Designing a minibinder against a bacterial TetR family transcriptional regulator

The target is a bacterial transcriptional regulator of the TetR family.

Target sequence: MDPRERILSTAVRLFFAQGYAQTGINQLIDESGLARRTFYHHFESKEALGAAYLDFAAGQWLANLGAAFDGRRTARSAVTSLFEVLESFALETRFRGCGLLNMAAEFADAGSEMRARVQRYKDAQRKLLREKFRDLGAAPTYADQVHLLLEGAIAGASAHLDVWPLRTARTAALALLPEEESRR

Starting binder: DLEELYYRAFEAFKKGNPEEVVRLLKEMKKIIEEVEKSGDSDSKSLANDVLYLLYFFKRYADQVRKARR

Structure prediction before any mutation:
């Protein structure tokens, strides 16, 4: 396995599972199974590895959200699919929450590069939803509403260790759509 | 060994080898189920650590399966 990819995969599981601050550089080196010199050849610091983690996590998450729209021909079916994806994520990761926001919360300095990365990826999520819903005839304001409902629902599911926030958010998102005027 | 399967699955995922990802996923899920039934909190630590990528491995495998049909 490529040493860089071995280090990244180690960071992905540890940062998501136990948090960035809780994961020391020595644990990352030890669990990667690489010599210390080889580790530092690929990543100069824990911060550099943290940035690579965010880039990977955001890329996978955005691809996952985009795929929820595949084959969906109406905003209603897309919203239903999107919240099914979100519920599956919450359950299968045991309500750990959003990896990006969990990371951002560990950086008190609002001007930090880590927080700026999270901001850029959340902006990318908003743009993705706008593009996908536009293709289905929904207004950009609706896409922004879904973006906020999605974020609140994942956080709510994490706080309550339960899926009801995701189900409530789905109901709200469906209720914001106009009735179809010509079903027949 | 769950950790070894995890690294092999990540490598298969990065190389775009969906058949290997599916095979390794089945092995990993079996081990995780055994760990969950044991109730041993120390054994559960590693099982919990891998859930994030397992979710995306499953999504990748499902997408490839659909495309091949």
């Amino acid at each position: 396995m490529d040493p860089r990819e071995r280090i990244l995969s180690t960071a992905v599981r540890l940062f998501f599972a136990q948090g960035y601050a809780q994961t020391g550089i020595n644990q990352l080196i030890d669990e990667s199974g690489l010599a210390r010199r080889t580790f530092y050849h690929h990543f100069e610091s824990k911060e550099a590895l943290g940035a690579a983690y965010l880039d990977f996590a955001a890329g996978q998450w955005l691809a996952n959200l985009g795929a929820a729209f595949d084959g969906r021909r109406t905003a209603r079916s897309a919203v239903t699919s999107l919240f099914e994806v979100l519920e599956s994520f919450a359950l299968e990761t045991r309500f750990r929450g959003c990896g990006l926001l969990n990371m951002a919360a560990e950086f008190a300095d609002a001007g930090s590069e880590m927080r700026a990365r999270v901001q850029r990826y959340k902006d990318a999520q908003r743009k993705l939803l706008r593009e996908k819903f536009r293709d289905l005839g929904a207004a950009p304001t609706y896409a922004d509403q879904v973006h906020l409902l999605l974020e609140g629902a994942i956080a709510g599911a994490s706080a309550h260790l339960d899926v009801w926030p995701l189900r409530t958010a789905r109901t709200a998102a469906l209720a914001l759509l106009p009735e179809e005027e010509s079903r027949r | 060994d769950l950790e070894e399967l995890y690294y092999r699955a990540f490598e298969a995922f990065k190389k775009g080898n969906p058949e290997e990802v599916v095979r390794l996923l089945k092995e990993m899920k079996k081990i995780i189920e055994e760990v969950e039934k044991s109730g041993d909190s120390d054994s559960k630590s590693l099982a919990n650590d891998v859930l994030y990528l397992l979710y995306f491995f499953k999504r990748y495998a499902d997408q490839v399966r659909k495309a091949r049909r």

Every structure and outcome here is a computed prediction, not a laboratory measurement.

When L46M and Y55L are modeled together, the complex is greatly destabilized. Both sit in binder helix 3. L46 only grazes target R13, whereas Y55 lies against target N64, S88, F89 and E92 and hydrogen bonds to N64 and the V85 backbone. The variant cannot be placed reliably on the target. Losing the ring is a plausible cause, but the changes are not separated. The starting design remains the reference.

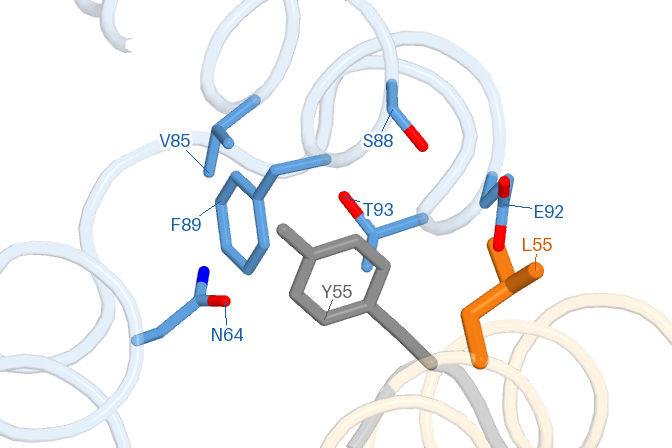
Y55L laid onto the earlier design's pose, with the old side chain gray, the new one orange and target residues, including N64, S88, F89 and E92, blue. The close-ups each come from a single predicted structure, whose polar contacts are dashed; the discussion ignores those that don't recur across predictions.

The Y55H variant is dropped, with much weaker predicted binding. No dependable pose emerges. Histidine is aromatic but smaller and more polar, so it probably covers the surface around target F89 poorly.

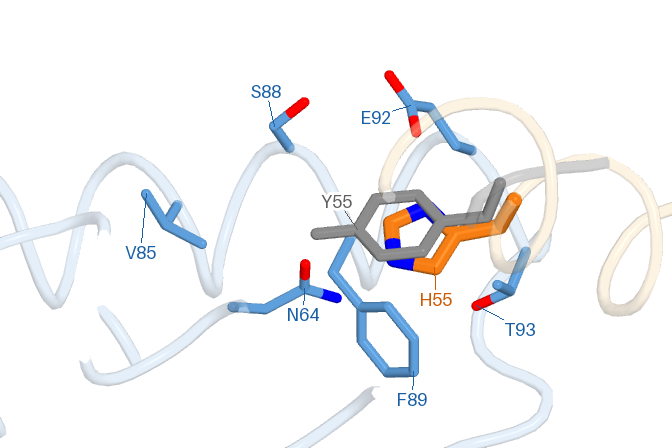
Y55H beside target N64, S88, F89 and E92.

The complex bearing L53F and F56W is predicted to be looser than the reference. Binder L53 meets target V12 and F56, while the binder's own F56 meets target Q60, W61 and N64. Both replacements add bulk and may crowd these sites, though the uncertain pose cannot confirm this.

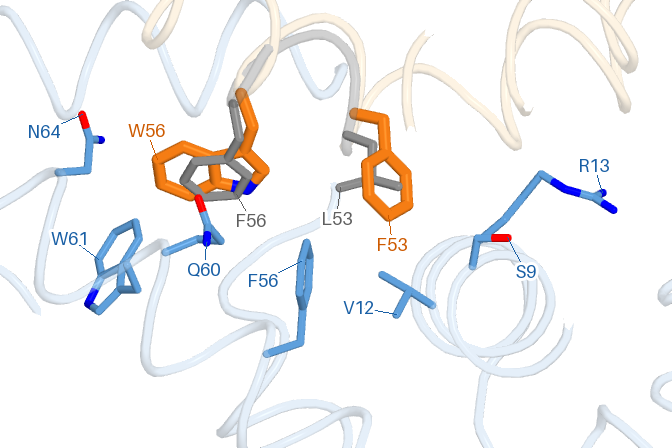
L53F and F56W near target V12, F56, Q60 and W61.

Incorporating Y55G and F56Y is expected to reduce affinity sharply, and leaves the binder's placement unresolved. Glycine removes the side chain that covers target F89 and tends to weaken helices. Tyrosine adds a hydroxyl to the ring near target W61. Either could contribute.

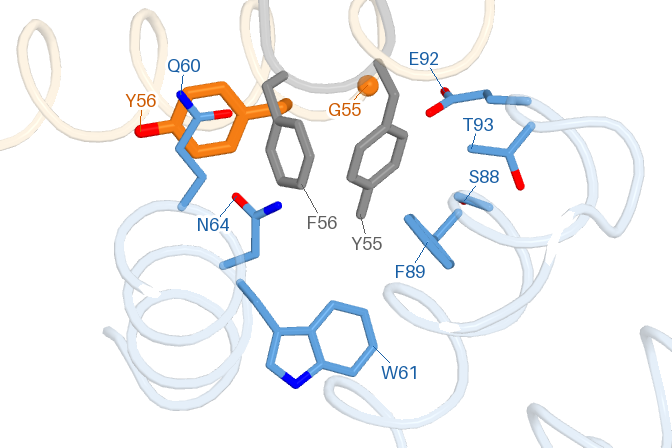
Y55G and F56Y near target W61, N64, F89 and E92.

With L46Q and D49I in place, predicted binding falls steeply. These helix 3 positions lie by target R13 and A17, respectively. Isoleucine removes a negative charge near that arginine, which may matter, but there is no trustworthy pose to show which change does the harm.

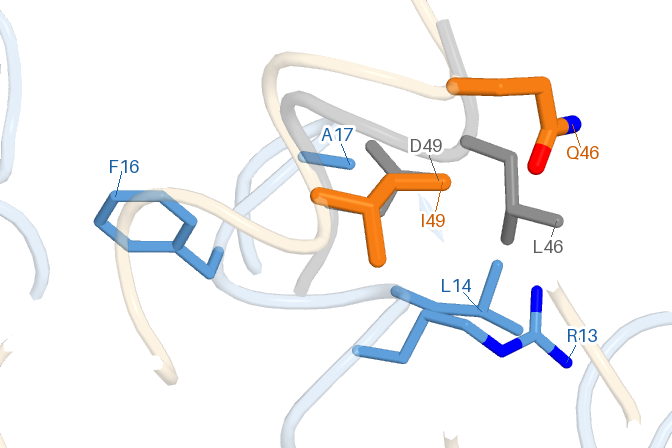
L46Q and D49I near target R13 and A17.

When K58R and R59L are modeled, the complex is strongly destabilized and has no well-defined arrangement. Binder K58 forms a salt bridge with target E92, and R59 hydrogen bonds to target N64. Arginine preserves the charge at 58, while leucine cannot make the bond at 59, so R59L is the likelier cause.

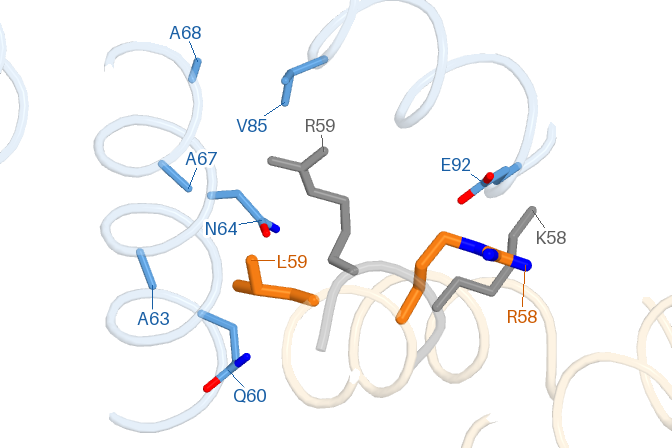
K58R and R59L near target N64, V85 and E92.

The Y7F variant is kept, with better predicted binding, and becomes the reference. In binder helix 1, Y7 touches target M1, R6 and S9 and hydrogen bonds to T10 and the E31 backbone. F7 retains only the M1 and R6 contacts. The shorter contact list does not explain the gain, although the hydroxyl's bonds may not repay the cost of taking it out of water.

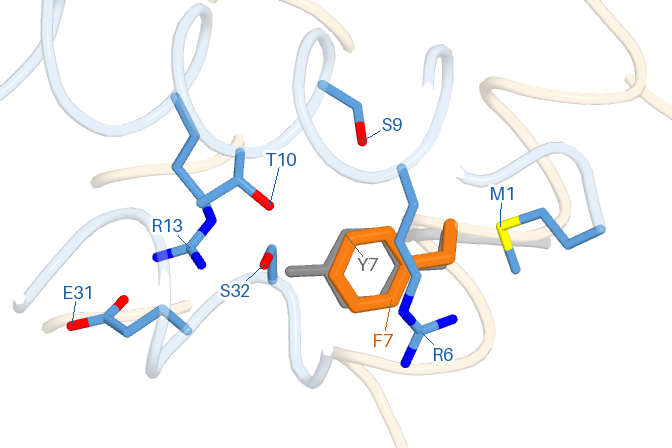
Y7F beside target M1, R6, S9, T10 and E31.

The complex bearing Y52F and K66Q is likely far looser than the reference. Binder Y52 rests against target V12, F16, A57 and F89, while K66 has no lasting target contact. Suspicion falls on the lost hydroxyl, yet it has no identified hydrogen bond to the target, and the variant's pose is too uncertain to help.

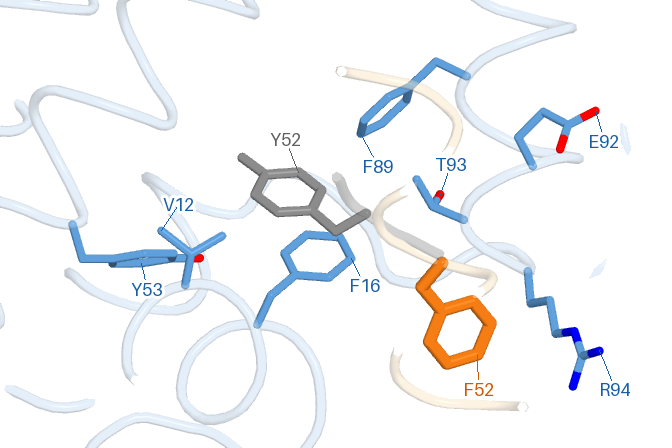
Y52F near target V12, F16 and F89.

Incorporating D49S is predicted to reduce affinity greatly. In the current reference, binder D49 touches target A17 and forms a salt bridge with R13. Neutral serine gives up that attraction, which may be why the binder finds no clear position here.

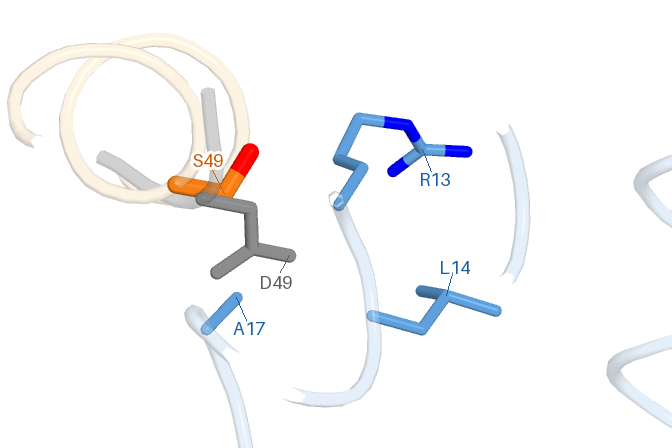
D49S near target R13 and A17.

With Y52I in place, modeled binding falls a long way, and no reliable pose remains. Isoleucine is hydrophobic but short and branched, and probably cannot span target V12, F16, A57 and F89. Since the phenylalanine variant also fares badly, hydrophobicity alone seems insufficient.

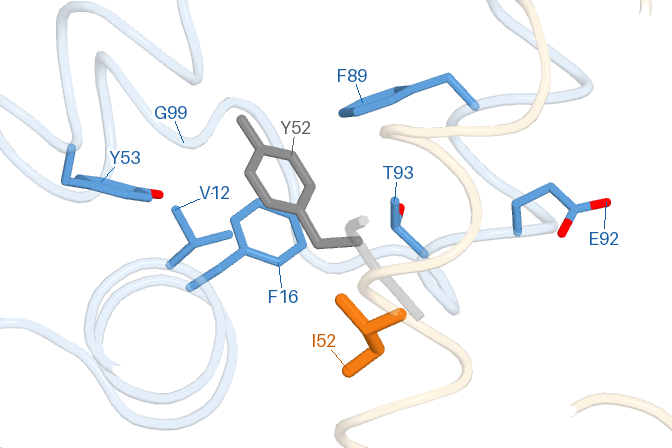
Y52I near target V12, F16 and F89.

When F13Y and Y55L are modeled, the complex is severely destabilized. Binder F13, in helix 1, leans on target F56 and Q60, and tyrosine adds a polar group there. Leucine again removes the ring at 55. With no credible pose, the shared Y55L is the natural suspect, but F13Y is not cleared.

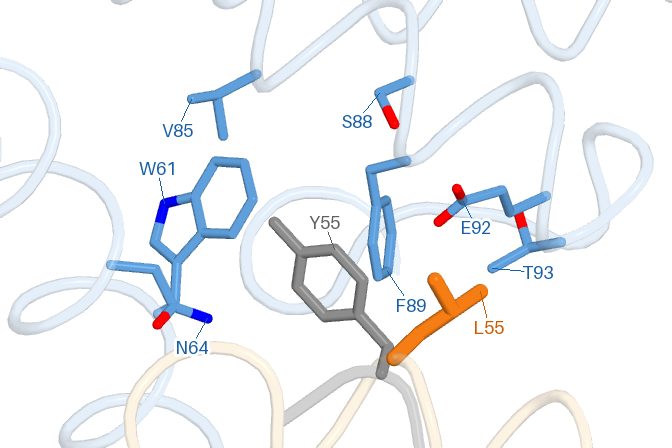
Y55L near target N64, S88, F89 and E92.

The variant with K14R and D49S is kept, with far stronger predicted binding, and becomes the reference. In helix 1, K14 merely touches target E5, whereas R14 forms a salt bridge with it and also reaches target F56. S49 replaces the salt bridge to target R13 with a hydrogen bond and loses the A17 contact. Because D49S alone scores so poorly, K14R makes the difference in this background, perhaps by anchoring helix 1. Whether serine adds anything is unknown.

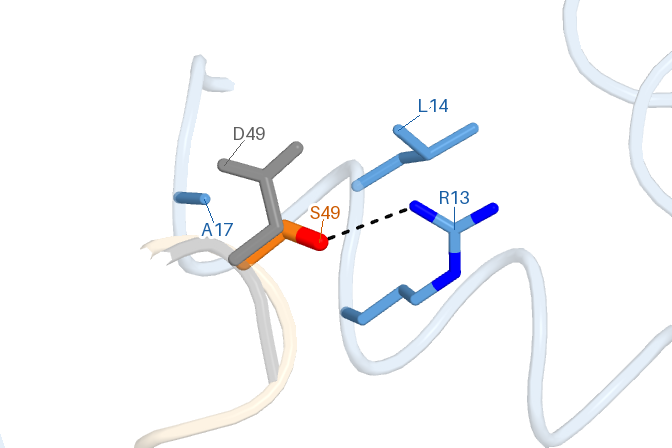
D49S beside target R13 and A17.

The complex bearing R59M is likely much looser than the reference. Binder R59 hydrogen bonds to target N64 and touches V85, while methionine only rests against N64. Binder Y55 also loses its hold on N64, and a new contact between binder V50 and target R13 does not compensate. Together with the R59L variant, this suggests that position 59 needs a hydrogen bond donor.

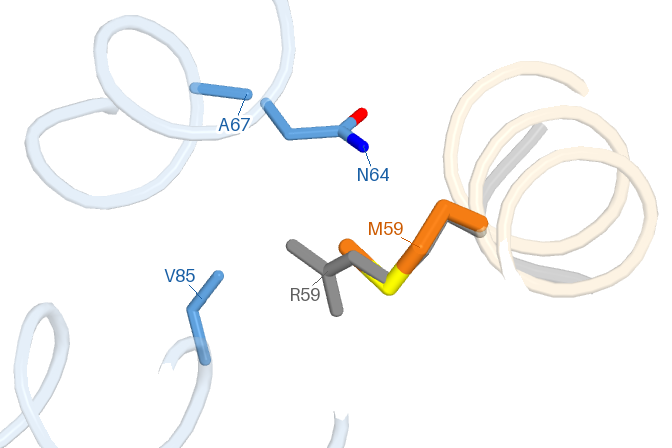
R59M near target N64, A67 and V85.

Incorporating R14N is expected to leave affinity about the same, so the reference keeps R14. Asparagine loses the salt bridge and the contact with target F56, but hydrogen bonds to target E5. A direct polar bond to E5, which K14 lacks, may therefore matter more than positive charge.

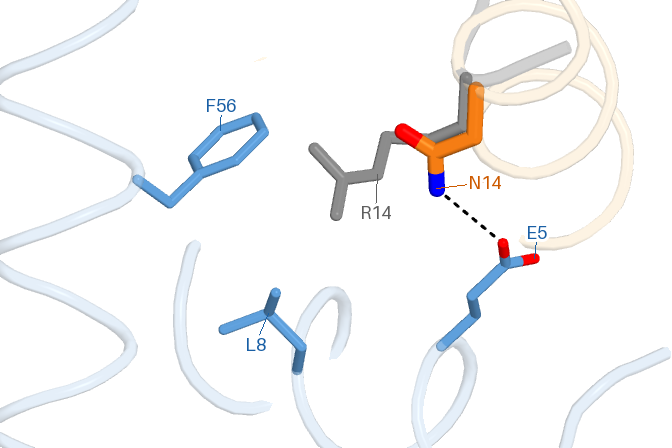
R14N near target E5, L8 and F56.

With Y55F and K58R in place, predicted binding rises, and both are carried forward. F55 keeps the ring against target S88, F89 and E92 but gives up N64 and the bond to V85. R58 retains the E92 salt bridge and adds a hydrogen bond to target S88. Meanwhile, binder F56 loses contact with target W61 and N64. Neither change can be credited alone, but the hydroxyl at 55 appears dispensable in this combination.

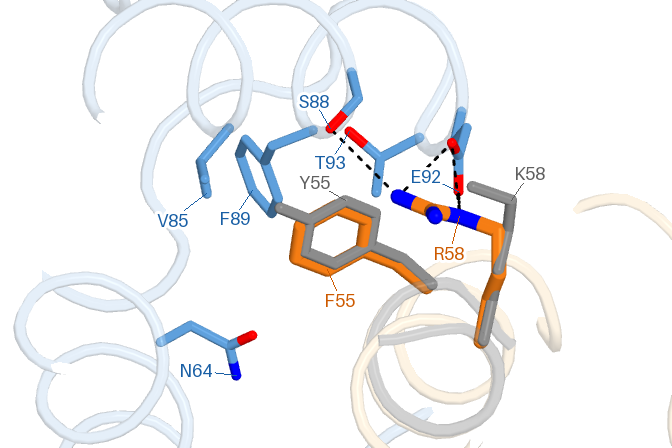
Y55F and K58R near target N64, S88, F89 and E92.

This variant is the best overall. It carries Y7F, K14R, D49S, Y55F and K58R, and is predicted to bind far better than the starting design, with a confidently modeled interface.

Final binder: DLEELYFRAFEAFRKGNPEEVVRLLKEMKKIIEEVEKSGDSDSKSLANSVLYLLFFFRRYADQVRKARR

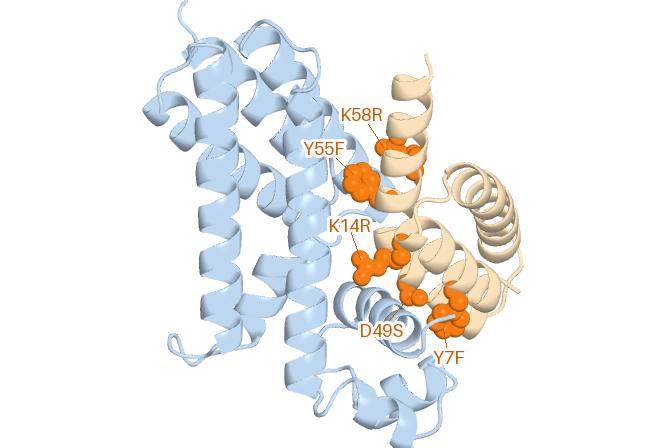
The final complex, with the target pale blue, the binder pale orange and the side chains that differ from the start as orange spheres.

The predictions favor an aromatic core in binder helix 3: tyrosine at 52 against target V12, F16 and F89, and phenylalanine or tyrosine at 55 against target S88, F89 and E92. Around it, they favor a positive residue at 58 for target E92 and arginine at 59 for target N64. In helix 1, they favor phenylalanine at 7 by target M1 and R6, and arginine or asparagine at 14 to bond with target E5. Binder F10, F13, L53 and F56 supply further nonpolar contact, though none is tested alone.

The predictions disfavor smaller side chains at 52 or 55, nonpolar ones at 59, and enlarging 53 and 56 together. Serine at 49, facing target R13, fares well alongside R14 or N14 but poorly alongside K14, so it should not be adopted on its own.